# Designing a Minibinder Against ThiS

The target is the bacterial thiamine biosynthesis protein ThiS.

Target sequence: MQIYVNGTSRTVPEPIGLMALLLEMGLVGKRIAVEINHEIVPRTQQGDRILRDGDRIEIVQAIGGG

Starting binder sequence: PNITTEDMQKFLEKNFGDASEDEDELISLVLAGALMKLRVKGITEDEEELKEIVRFAWDNFVDEEFEELEEEREELIEITVEYIKEFLKKVLQ

All structures and shifts in binding described here are computed predictions, not measurements.

## Round 1: L29V + R39Q + D63R

In the starting binder, L29 rests against target R31 and A62, R39 forms salt bridges with target E35 and E58, and D63 touches target R43. L29V + R39Q + D63R is predicted to be a large loss for binding. No reliable bound arrangement emerges. Removing the charge that pairs with the target's glutamates is a plausible cause, but the three effects cannot be separated. The starting design remains the current lead.

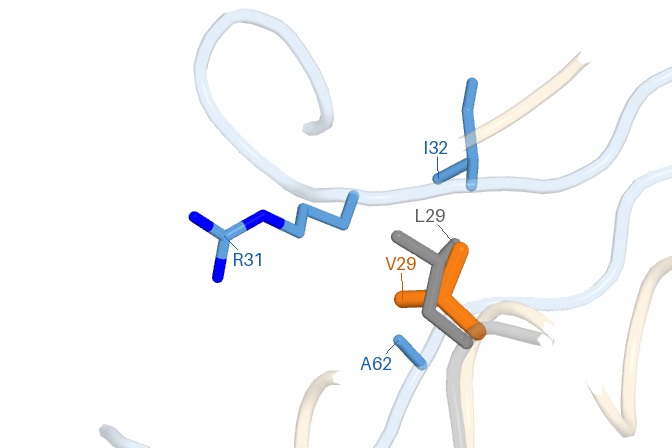
L29V is shown with the old side chain in gray, the new one in orange, and target R31, I32 and A62 in blue. Dashes in these pictures mark polar contacts in a single prediction; the discussion ignores those that don't recur across predictions.

## Round 2: F16H + E25D + D63Y

Binder F16 contacts target I63, and binder D63 contacts target R43. Binder E25 pairs with the target's R31, touches its G64 and hydrogen-bonds to its G65 backbone. Our model estimates that F16H + E25D + D63Y diminishes binding. H16 has no stable partner, D25 keeps only the salt bridge, and Y63 moves to target T44. Binder L12 and S28 also stop packing against target I63, so poorer burial of that hydrophobic residue may contribute.

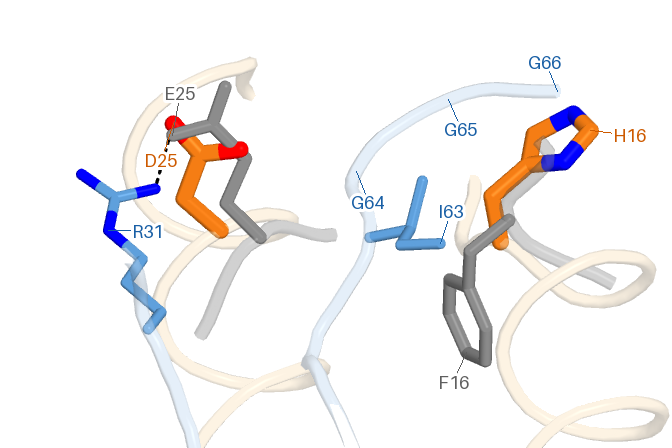
E25D and F16H are shown with target R31 and I63 through G66.

## Round 3: A32N + M36Y + F56L

Binder M36, in helix 2, lies across target A33, E35, I40 and E58 through V60. Binder A32 grazes target A33 and V60, while binder F56 meets target I40. For mutant A32N + M36Y + F56L, predicted binding is greatly diminished. The binder can no longer be placed with confidence. A rigid ring and a polar amide may crowd this largely hydrophobic patch, though no single change can be blamed.

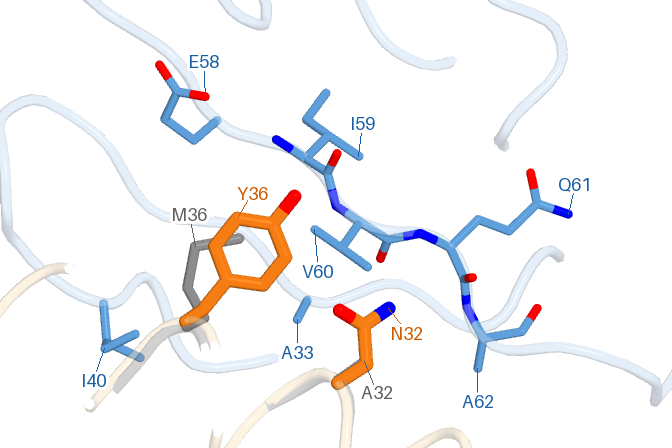
M36Y and A32N are laid onto the earlier design's pose, beside target A33, I40 and E58 through A62.

## Round 4: Q9Y

Binder Q9, in helix 1, hydrogen-bonds to the backbone of target Q61. Q9Y is a predicted loss for binding. Tyrosine bonds to the backbones of target I59 and Q61 and leans on target V60 and Q61. However, binder E13 loses target I63, and binder E25 loses its bond to target G65. The larger ring may gain local contacts at the expense of the fit farther along.

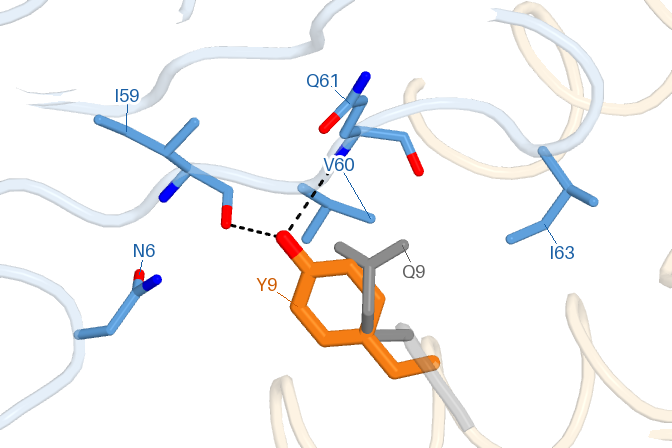
Q9Y is shown with target N6, I59, V60, Q61 and I63.

## Round 5: M36L

Binder M36 spans the target strands carrying A33, E35 and E58 through V60, and also reaches target I40. Our model estimates that M36L boosts binding, and this variant becomes the current lead. Leucine sits on target A33, V34, E35 and V60, while binder L29 gains target I32 and binder K37 gains target I40. Shorter and less flexible than methionine but still hydrophobic, leucine probably lets helix 2 settle more snugly.

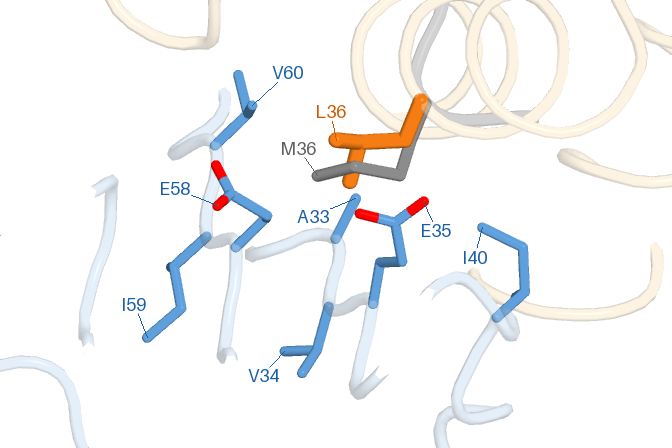
M36L is shown with target A33 through E35, I40 and E58 through V60.

## Round 6: L29I

In the current lead, L29 of helix 2 touches target R31, I32 and A62. For mutant L29I, computed binding is diminished. Isoleucine keeps the same partners, but binder L12 loses target I63. Isoleucine branches at the β-carbon, next to the backbone, and may nudge the helix enough to disturb packing nearby.

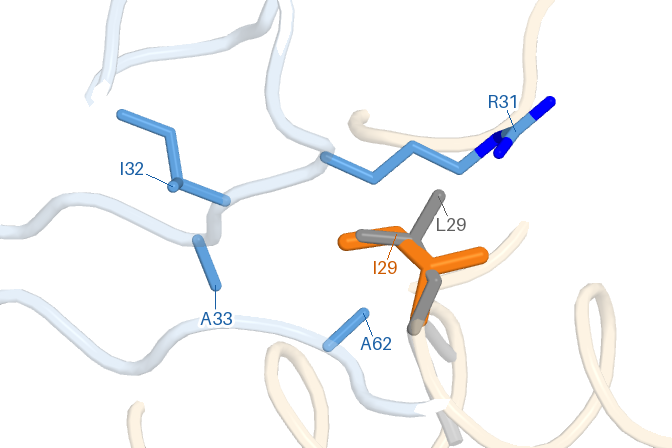
L29I is shown with target R31, I32, A33 and A62.

## Round 7: E25H

Binder E25 forms a salt bridge with target R31, lies against target G64 and bonds to the backbone of target G65. E25H is predicted to be roughly binding-neutral and is not carried forward. Histidine retains only the G64 contact, and binder L36 and R39 both lose target E35. The glutamate's polar interactions appear dispensable, perhaps because water competes for them along these target loops.

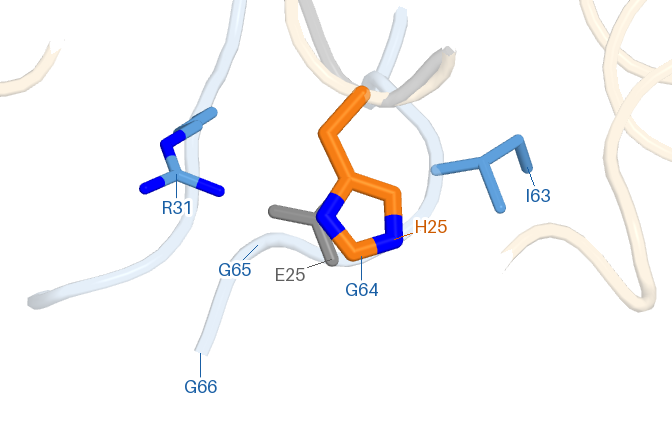
E25H is shown with target R31 and I63 through G66.

## Round 8: S28L

Binder S28, in helix 2, fits against target A62 and I63 and hydrogen-bonds to the I63 backbone. Our model estimates that S28L diminishes binding. Leucine touches both residues and target G64, but its side chain cannot form the bond. Although binder E13 gains target G65, binder L12 and F16 lose target I63. A small hydroxyl probably holds this target loop where helix 1 can cover it.

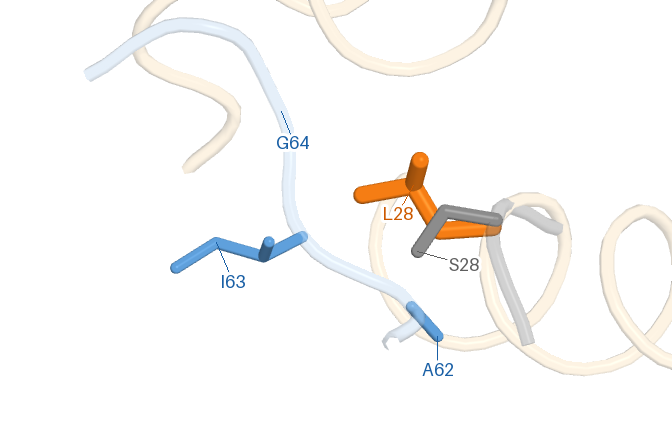
S28L is shown with target A62, I63 and G64.

## Round 9: L36V

Binder L36 covers target A33, V34, E35 and V60. For mutant L36V, modelled binding is diminished. Valine touches target E35, I40 and V60 but misses A33 and V34. Binder L29 also loses target I32, and binder R39 loses its salt bridge to target E58. Hydrophobicity alone seems insufficient: valine is probably too short to fill the space.

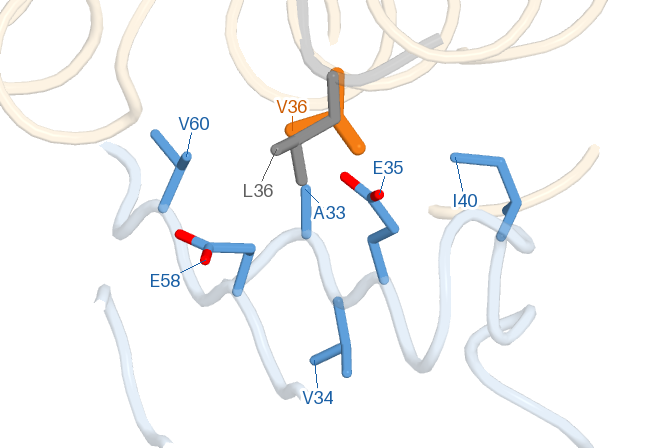
L36V is shown with target A33 through E35, I40, E58 and V60.

## Round 10: L36R

Binder L36 contacts both the nonpolar A33, V34 and V60 of the target and its acidic E35. L36R is predicted to be a large loss for binding. Arginine pairs with target E35 and touches target E58, abandoning the nonpolar residues. Salt bridges from binder R39 to target E58 and from binder E64 to target R43 disappear. The new ion pair probably cannot repay the lost packing, and it may compete with binder R39.

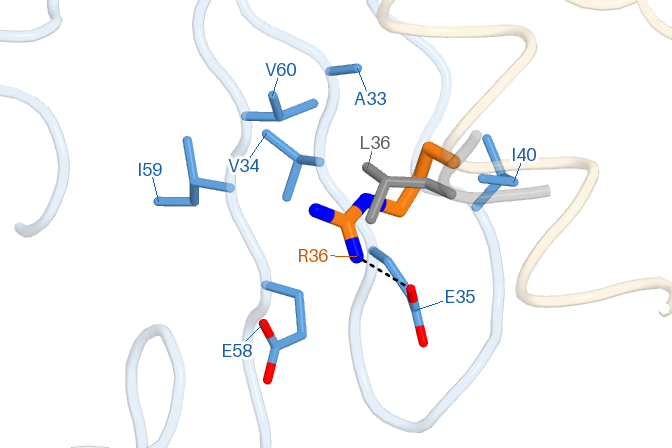
L36R is shown with target A33 through E35, I40 and E58 through V60.

## Round 11: L12W

Binder L12, in helix 1, rests on target I63. Our model estimates that L12W sharply diminishes binding. Tryptophan instead contacts target A62 and bonds to its backbone. Binder F16 loses target I63, and binder Q9 and S28 lose their hydrogen bonds to the target backbone. The bulky indole likely displaces the target segment from Q61 to I63, undoing several interactions at once.

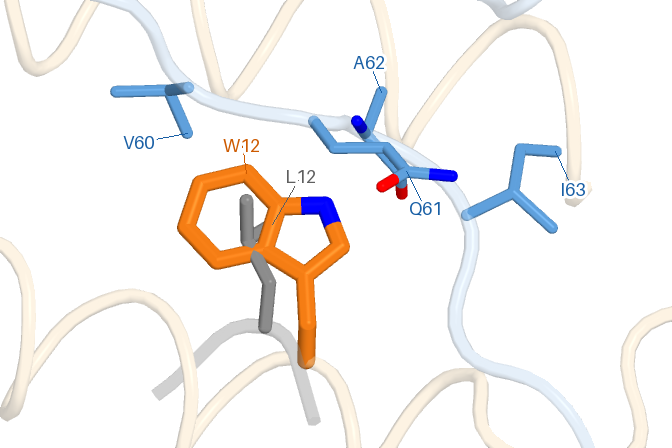
L12W is shown with target V60 through I63.

## Round 12: D63Y

Binder D63, in the loop after helix 3, touches target R43. For mutant D63Y, predicted binding is diminished. Tyrosine keeps that contact, adds target T44 and bonds to its backbone, but binder E64 loses its salt bridge to target R43. An acidic loop probably suits this arginine-bearing surface better. This change may therefore have contributed to the loss in round 2.

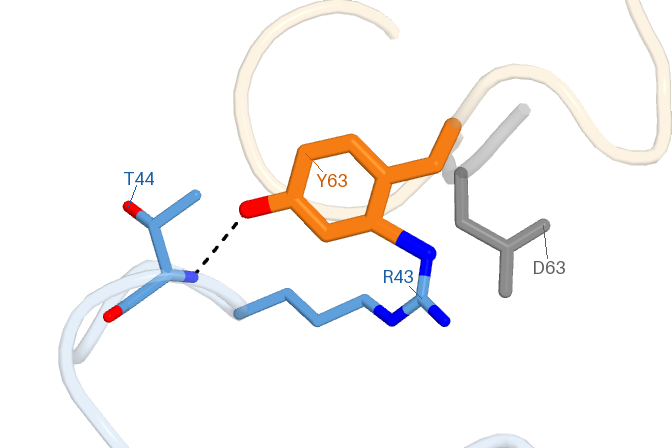
D63Y is shown with target R43 and T44.

## Round 13: L29Y

Binder L29 lies against target R31, I32 and A62. L29Y is computed to be about binding-neutral, so the current lead keeps leucine. Tyrosine holds the same partners, while the backbone of binder F61 bonds to target R43 and binder D63 pairs with target R31. Since a large ring is tolerated and isoleucine is not, branching near the backbone seems to matter more here than size.

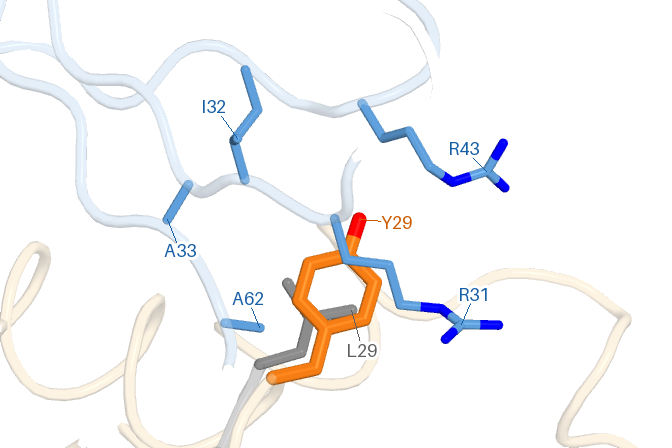
L29Y is shown with target R31 through A33, R43 and A62.

## Round 14: F61R

Binder F61, in helix 3, covers target A33 and I40. Our model estimates that F61R greatly diminishes binding. Arginine leaves both residues, bonding to the backbone of target I32 and lying against target R43, which loses its contacts with binder D63 and E64. The likely costs are an uncovered hydrophobic patch and a positive charge beside a target arginine.

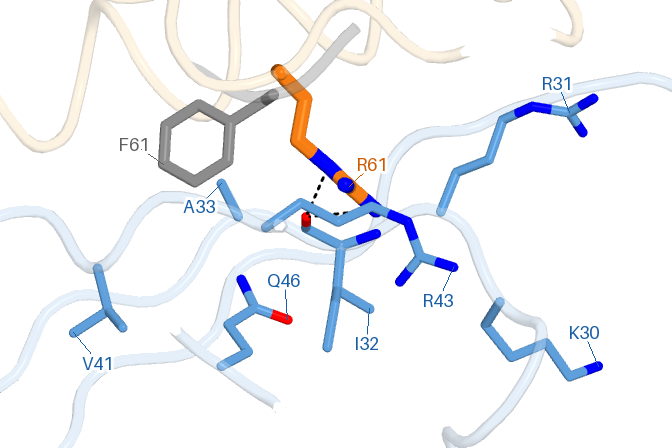
F61R is shown with target K30 through A33, V41, R43 and Q46.

## Round 15: V40N

Binder V40, in helix 2, touches target E35 and H38. For mutant V40N, predicted binding is roughly preserved, and the current lead stands. Asparagine stays against target H38 and hydrogen-bonds to its backbone and to target E35, while binder L36 loses target V34. The new bonds may only repay the cost of stripping water from the amide.

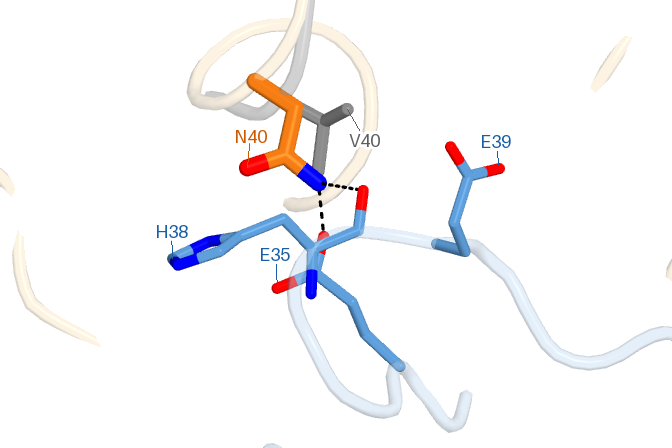
V40N is shown with target E35, H38 and E39.

## Round 16: V40Q

Binder V40 is nonpolar, whereas its target partners, E35 and H38, are polar. V40Q is expected to be about binding-neutral and is not kept. Glutamine touches target H38 and bonds to its backbone but leaves target E35, with no contacts altered elsewhere. Valine and both amides fare alike, suggesting a permissive position.

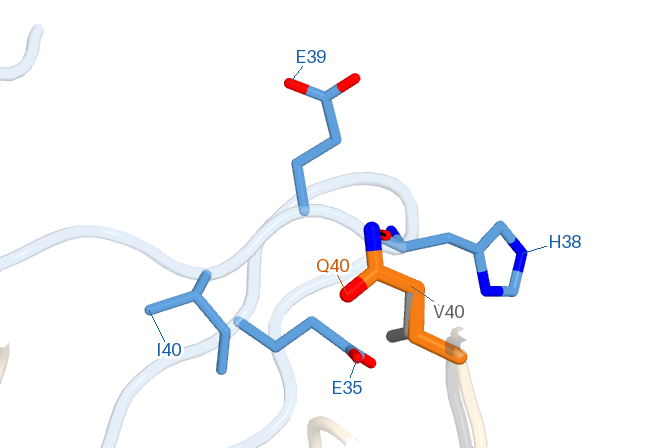
V40Q is shown with target E35, H38, E39 and I40.

## Round 17: E25K + K37T + V62A

Binder E25 engages target R31, G64 and G65, binder K37 leans on target I40, and binder V62, in a loop, just brushes target R43. Our model estimates that E25K + K37T + V62A boosts binding, making this variant the current lead. K25 gives up target R31 and G65 but stays against target G64 and bonds to its backbone. Binder T37 and A62 keep their predecessors' contacts, and binder D63 gains a salt bridge with target R31. Removing the glutamate may free that arginine for the binder's acidic loop, but no single change can be credited.

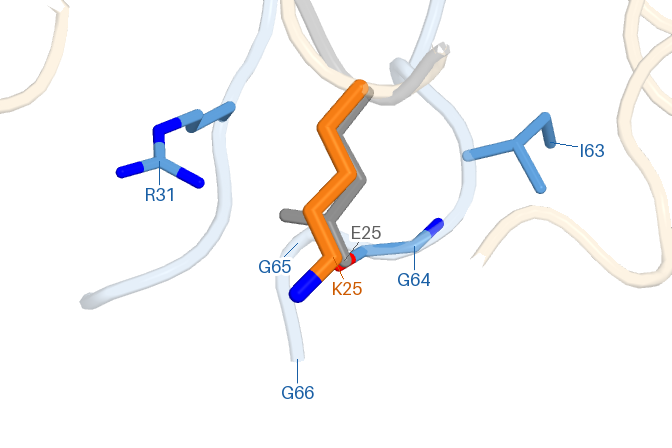
E25K is shown with target R31 and I63 through G66.

## The final design

The best design carries E25K + M36L + K37T + V62A. It is predicted to bind far better than the starting design, and its interface is modelled with confidence.

Final binder sequence: PNITTEDMQKFLEKNFGDASEDEDKLISLVLAGALLTLRVKGITEDEEELKEIVRFAWDNFADEEFEELEEEREELIEITVEYIKEFLKKVLQ

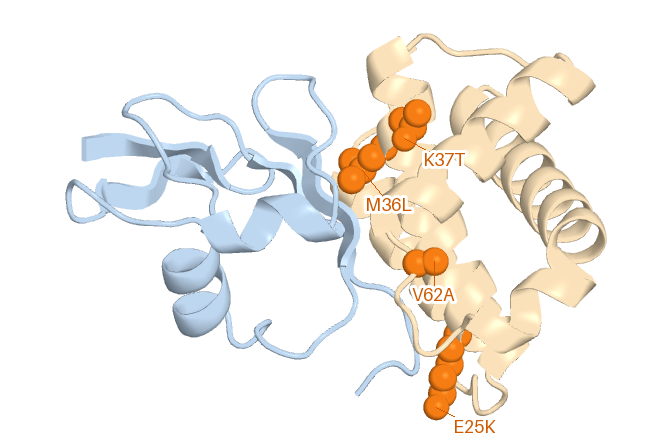
The final complex is shown with the target in pale blue, the binder in pale orange, and side chains that differ from the start as orange spheres.

## What ThiS wants from a binder

The predictions favor hydrophobic cover for target A33, V34, I40 and V60. Leucine is the best residue tried at binder position 36, and phenylalanine is strongly preferred to arginine at 61. Binder position 29 accepts leucine or tyrosine.

They also favor a close fit along target Q61 through I63. Binder L12 and F16 shelter target I63, while binder Q9 and S28 hydrogen-bond to the target backbone. Complementary charges surround these contacts: binder R39 faces target E35 and E58, and binder D63, E64 and E65 face target R31 and R43, although most of these pairs are not tested singly. Binder position 25 need not be acidic, and position 40 tolerates valine or an amide.

The predictions disfavor arginine at binder positions 36 and 61, β-branched residues at 29 and 36, and bulky replacements at 9, 12, 28 and 63. Several of these changes add a hydrogen bond or salt bridge and still lower predicted binding, so each new contact must be weighed against the interactions it displaces.